# Mutating a minibinder against a tail assembly chaperone

Our target was a tail assembly chaperone, possibly a single domain of the full protein. The site on it combined a largely hydrophobic helical surface, an acidic loop and an extended C-terminal tail.

The target sequence: MAIAINLDDLRKKHPVAKTEFVLDGITFKVPAKLPMFVALKMGDEDALQDGLREWLGADQYELFSASDISTDEFQALFEALYGAGAGESVPSVS

We began with this 84-residue, three-helix minibinder: SLSIRERVEILEEEHDRVSRRVDRLDSGSFIVNILHRQLRKRRRTLDRLYEKYPDDEEEEDEEANKALFLVRFTLFLILVIINN

Predicted starting complex, target first:
């Protein structure tokens, strides 16, 4: 029998690590590594809201969406959370 | 500060760099096909901005700033995906 991979077993051995950020005095908890399909949705302007909701979960999404975070702050947040694992950042164009 | 044209040119270079990295991946992959589609969509955005802003004198336009953000953020996310 040749099963290429059983993701349920992998998830039990390696639980998804969490990380945190603070915005407006509120601590948000998110995966330490960006889930692939969340990233794909967030790169698509038609699916961005769904991706953000999946990233944060419903309760945190409501708190996050009430903030006045700027696009520069949003970019900086994601680079801080996930950019070191990517190995490079995209050049600033502001 | 950079003009809109200068920002487009910087992102065109980054788009080329990211595209070359995605081109090295298995072209039969479902994920890679999605990444190529996203790259083509953002390339069209850059081409539109390049034509709309032919001079180095325009530095602020809210529509252009939003488009440049989306391109930059999308390229970053693609790098995160392929380095995962």
């Amino acid at each position: 029998m040749a099963i290429a991979i059983n993701l349920d077993d992998l998830r039990k051995k390696h639980p998804v690590a969490k990380t945190e950020f603070v915005l407006d005095g509120i601590t948000f908890k998110v995966p330490a590594k960006l889930p692939m399909f969340v990233a794909l949705k967030m790169g698509d302007e038609d699916a961005l809201q769904d991706g953000l909701r999946e990233w944060l979960g419903a309760d945190q999404y409501e708190l996050f969406s009430a903030s006045d975070i700027s696009t520069d702050e949003f970019q900086a947040l994601f680079e801080a959370l996930y950019g070191a694992g990517a190995g490079e950042s995209v050049p600033s164009v502001s | 500060s950079l003009s809109i044209r200068e920002r487009v040119e910087i992102l065109e270079e980054e788009h080329d760099r990211v595209s070359r990295r995605v081109d090295r991946l298995d072209s039969g992959s479902f994920i890679v096909n999605i990444l190529h589609r996203q790259l083509r969509k953002r390339r069209r955005t850059l081409d539109r901005l390049y034509e709309k802003y032919p001079d180095d004198e325009e530095e602020e336009d809210e529509e252009a700033n939003k488009a440049l953000f989306l391109v930059r953020f999308t390229l970053f996310l693609i790098l995160v995906i392929i380095n995962n």

The binder's first helix lay along the target's tail, its second reached the acidic loop around Asp44 and Glu45, and its third met the target's Met42, Phe74 and Phe78. Every structure and change in binding you'll hear about was computed from modelled interfaces, not measured. Each design was compared with its parent, the best design up to that point.

## Arg7Val and Arg72Ala

Arg7Val with Arg72Ala was predicted to destabilize the complex severely. The binder's Arg72 had tied two parts of the target together, with a salt bridge to Glu79 and hydrogen bonds to the backbone of Val90 and Pro91. Alanine kept only a contact with Val90. Val7, meanwhile, gave up a hydrogen bond to the target's Val93 backbone, so either mutation could have contributed.

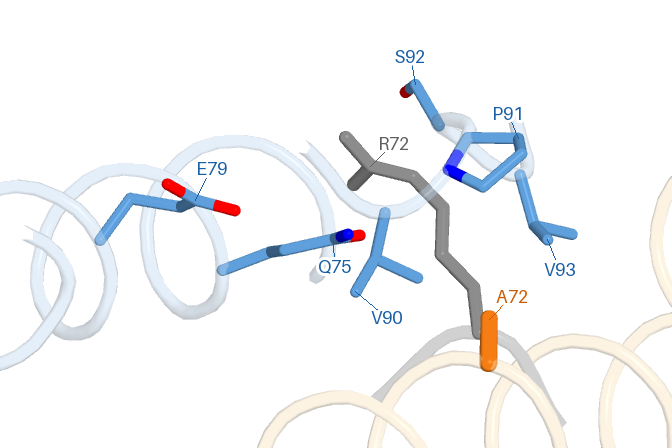
Arg72Ala near the target's Glu79, Val90 and Pro91, with the old side chain gray, the new one orange and target residues blue. Each close-up shows one of several predicted models, with close polar atoms joined by dashes; only those that persist from model to model count as bonds in the text.

## Phe73Tyr

Phe73Tyr came out behind in the prediction. On the third helix, Phe73 had nestled against the target's Met42, Phe74 and Phe78. Tyrosine lost Phe78, and the neighbouring Arg72 lost its salt bridge. The added hydroxyl probably fitted poorly in such greasy surroundings.

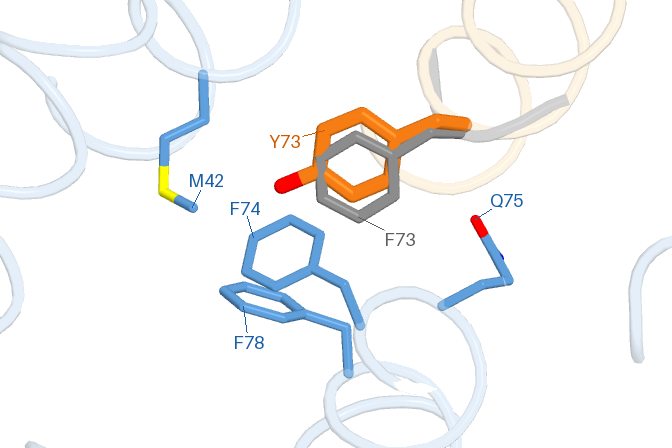
Phe73Tyr with the target's Met42, Phe74 and Phe78.

## Leu11Ile and Phe73Met

Combining Leu11Ile with Phe73Met gave what was expected to be a weaker binder. Met73 reached the target's Phe74 and Gln75 but left Met42 and Phe78, suggesting that a flexible chain filled this space less well than a ring. Ile11 also let go of the target's Val93, so the blame may be shared.

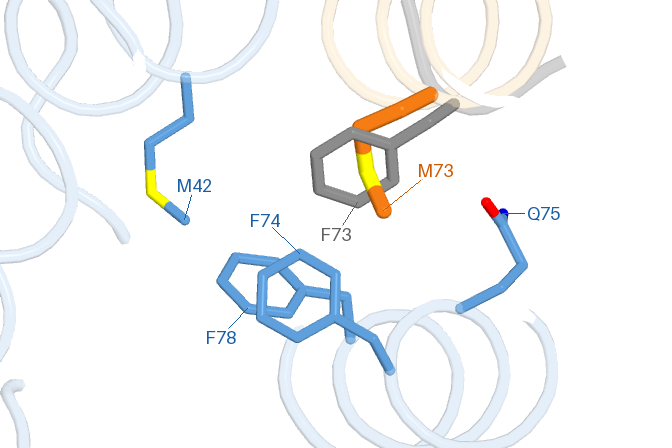
Phe73Met with the target's Met42, Phe74, Gln75 and Phe78.

## Arg17Glu and Arg42His

Arg17Glu and Arg42His together were predicted to be harmless. Yet they removed salt bridges to the target's Glu88 and Glu45, respectively, and His42 only grazed Gly43. The first helix also lost contacts with the tail. Perhaps these interactions were worth little, but the contacts alone didn't explain the tolerance. We kept the parent.

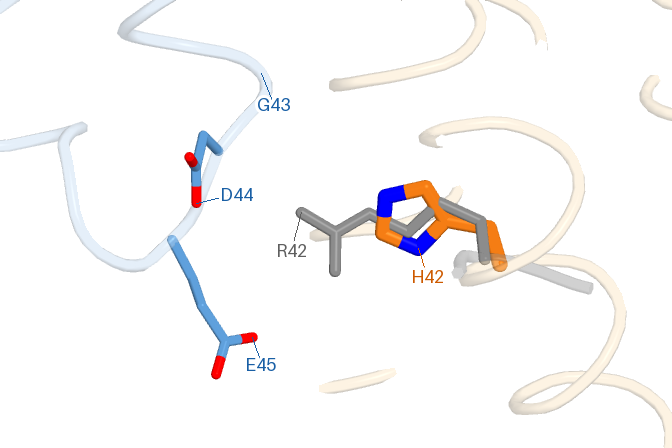
Arg42His beside the target's Gly43, Asp44 and Glu45.

## Arg48Glu and Arg72Asp

Arg48Glu plus Arg72Asp fell far behind in the prediction. The binder could not be placed reliably, so we had no new contacts to read. Its Arg48 had made no lasting contact with the target, which points suspicion at position 72, where a negative charge replaced the partner of the target's Glu79.

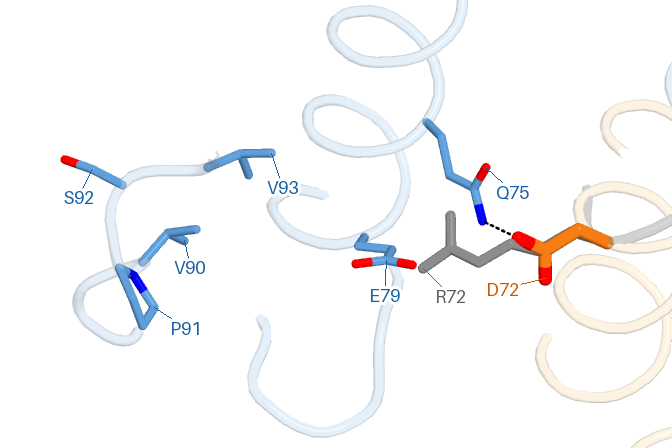
Arg72Asp with the target's Gln75, Glu79, Val90 and Pro91.

## Phe30Val

Phe30Val left predicted stability essentially unchanged. Neither side chain at this second-helix position engaged the target consistently, so there was presumably little to lose. The parent stayed.

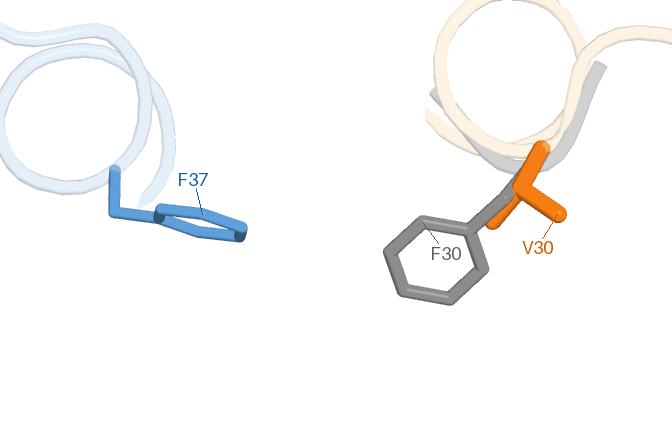
Phe30Val near the target's Phe37.

## Arg17Ala and Arg72Asp

With Arg17Ala and Arg72Asp, we got a much weaker expected binder. Ala17 dropped the salt bridge to the target's Glu88, a loss that had been tolerated earlier. Asp72 merely brushed the target's Gln75, with nothing left to Glu79 or the tail. Although never mutated alone, Arg72 was the common thread in the large losses so far.

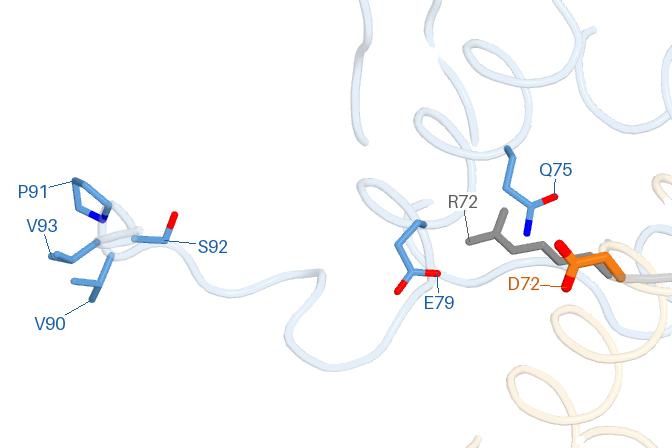
Arg72Asp shown with the target's Gln75, Glu79 and Val90 through Val93.

## Glu51Arg and Asn84Gln

Glu51Arg with Asn84Gln finished about level in the prediction. The binder's position 51 stayed clear of the target. At its C-terminus, the longer Gln84 settled against the target's Lys33 and Leu34 and hydrogen-bonded to the Leu34 backbone, while the binder's Gln38 lost its bond to Leu40. Gains and losses may have cancelled, and neither mutation was carried forward.

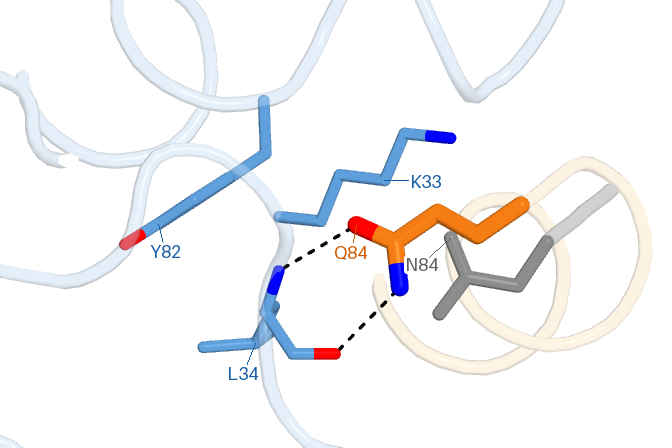
Asn84Gln with the target's Lys33, Leu34 and Tyr82.

## Leu79Arg

Leu79Arg was predicted to be harmful. The binder's Leu79, on the third helix, had lightly touched the target's Ala86 and Val90. Arginine found no steady partner, and first-helix contacts with the tail slipped. A charged group may have suited this nonpolar stretch poorly, though such faint contacts explain little.

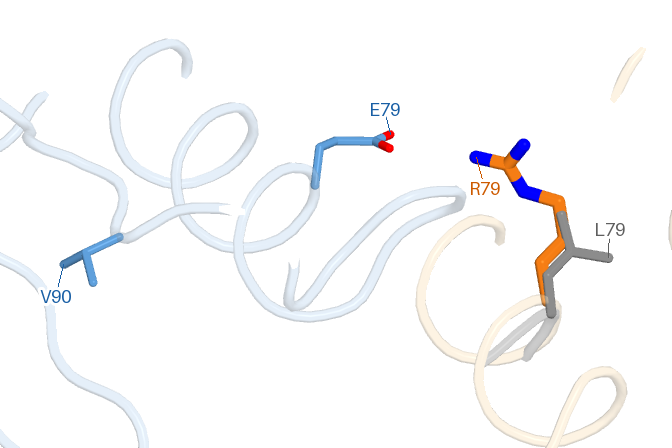
The binder's Leu79Arg near the target's Glu79 and Val90.

## Leu70Met

Leu70Met was predicted to stabilize the complex. Leucine on the third helix had scarcely reached the target's Glu45, whereas methionine lay against it, plausibly because an unbranched chain extends further. The binder's Leu77 also picked up the target's Ala39, although some first-helix contacts with the tail disappeared. This design became the parent.

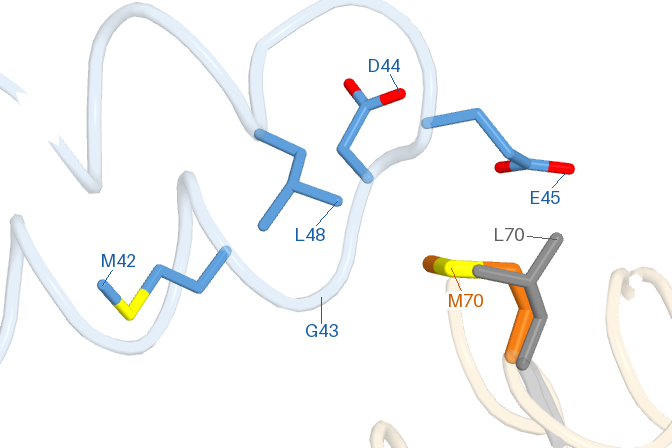
Leu70Met with the target's Met42, Glu45 and Leu48.

## Met70His and Ile81Phe

The prediction put Met70His with Ile81Phe far behind the new parent. His70 still touched the target's Glu45, but the binder's Lys41 and Arg42 lost their salt bridges to it. Phe81 kept the target's Ala39 and traded Leu40 for Met36. Either ring might have been awkward to accommodate, and we couldn't separate their effects.

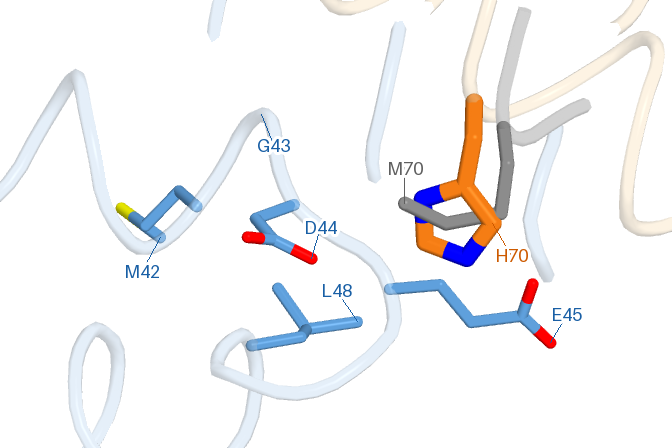
Met70His with the target's Met42, Asp44, Glu45 and Leu48.

## Ile31Arg and Phe69His

Ile31Arg together with Phe69His was predicted to destabilize the complex. Arg31 preserved the contact with the target's Met36, though it brought a charge to a hydrophobic spot. The binder's Phe69 had rested on the target's Thr71 and Phe74; the smaller, more polar histidine left both and only skimmed other residues. Salt bridges to the target's Glu45 went too.

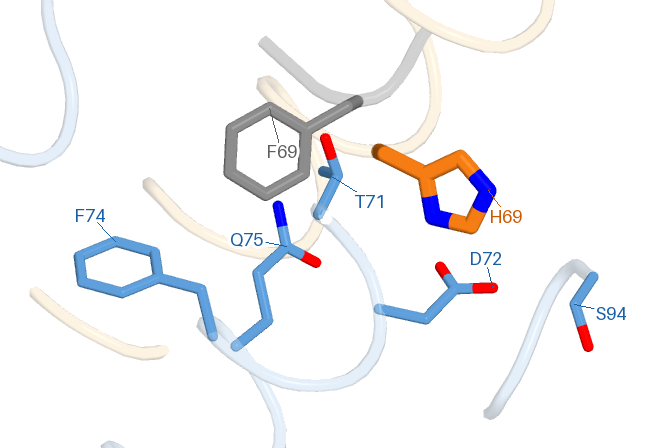
Phe69His with the target's Thr71, Asp72, Phe74 and Gln75.

## Arg42Lys and Asn84Gln

Arg42Lys paired with Asn84Gln came out ahead in the prediction. Lys42 retained arginine's links to the target's Gly43 backbone and Glu45. Gln84 again gripped the target's Lys33 and Leu34, and the first helix regained contacts with the tail. Since Gln84 had brought no net gain in its earlier pairing, we couldn't credit it alone. Both mutations joined Met70 in the parent.

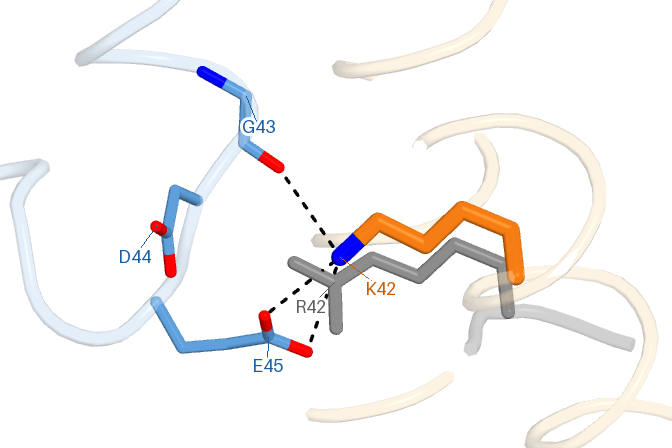
Arg42Lys beside the target's Gly43, Asp44 and Glu45.

## Asp55Ser and Phe69Thr

Asp55Ser and Phe69Thr yielded a weaker expected binder. The binder's loop position 55 had no regular target contact before or after. Thr69 touched the target's Gln75 and formed a backbone hydrogen bond with it, but abandoned Thr71 and Phe74. That polar contact seemed a poor substitute for an aromatic ring.

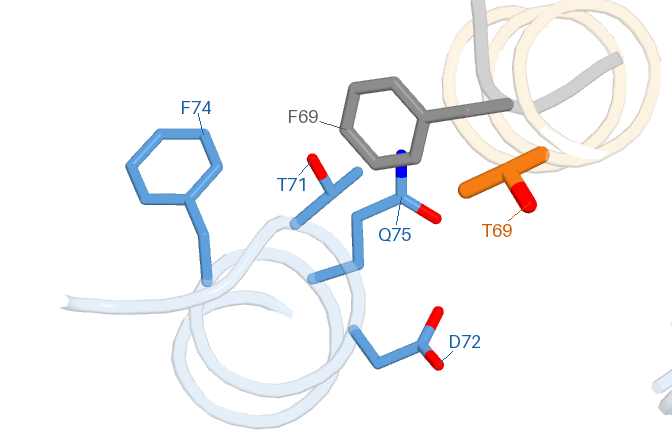
Phe69Thr with the target's Thr71, Phe74 and Gln75.

## Arg7Lys and Phe69Tyr

Arg7Lys with Phe69Tyr was predicted to do harm. Lys7 reproduced arginine's contacts with the target's Val93, while Tyr69 held Thr71 but lost Phe74. Every replacement for the binder's Phe69 had now lost that aromatic partner and fallen behind. This suggested that the pairing mattered, although a second mutation was always present.

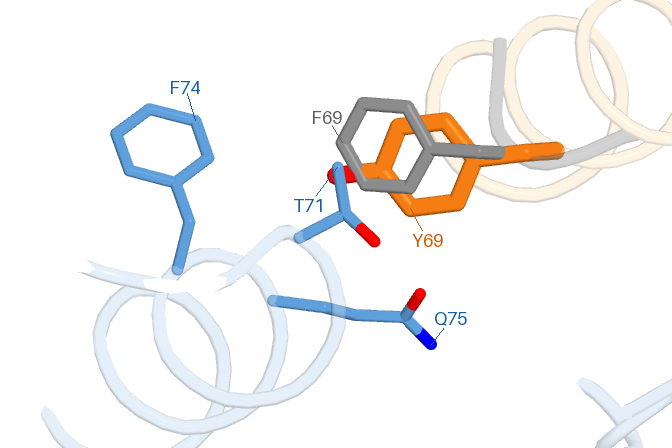
Phe69Tyr with the target's Thr71, Phe74 and Gln75.

## Ile34Glu and Gln38Leu

Ile34Glu plus Gln38Leu was expected to make a stronger binder. On the second helix, Glu34 still leaned against the target's Leu40. Leu38 exchanged a hydrogen bond to the Leu40 backbone for close contact with Leu40 and Asp44, and the binder's Arg37 and Arg21 gained salt bridges to the target's Asp44 and Glu88, respectively. Better nonpolar coverage and charge pairing may both have helped. We carried both mutations forward.

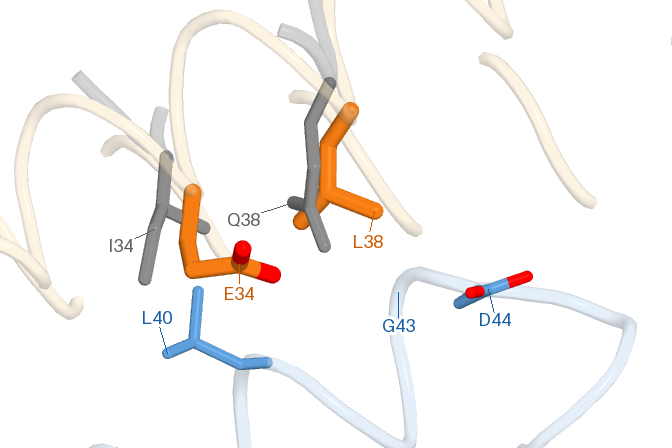
Gln38Leu and Ile34Glu with the target's Leu40, Gly43 and Asp44.

## The resulting binder

That design was the best overall, carrying Ile34Glu, Gln38Leu, Arg42Lys, Leu70Met and Asn84Gln. It came out far ahead of the starting design in the prediction, with a confidently modelled interface.

Its sequence: SLSIRERVEILEEEHDRVSRRVDRLDSGSFIVNELHRLLRKKRRTLDRLYEKYPDDEEEEDEEANKALFMVRFTLFLILVIINQ

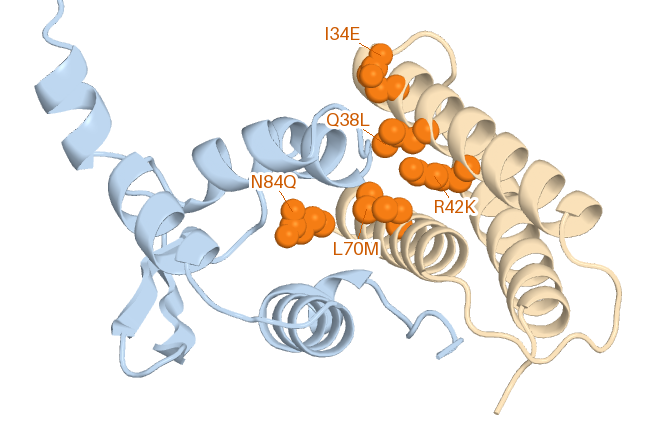
The final complex, with the target pale blue, the binder pale orange and side chains that differ from the start as orange spheres.

## What this target wants

So what did the predictions favor? Above all, they favored keeping the binder's third helix anchored. That meant a long, positive arginine at 72, linking the target's Glu79 to its tail, and phenylalanines at 69 and 73 against the target's Phe74, with Phe73 also reaching Met42 and Phe78.

Around that core, they favored a flexible methionine at binder position 70 and nonpolar Leu79 over arginine. Two pairs helped as pairs: Glu34 with Leu38 over the target's Leu40, and Lys42 with Gln84, facing its acidic loop and its Leu34, respectively. Binder positions 17 and 30 looked more forgiving.

The predictions argued against a short or acidic residue at 72, against replacing either anchoring phenylalanine, even with tyrosine, and against combining His70 with Phe81.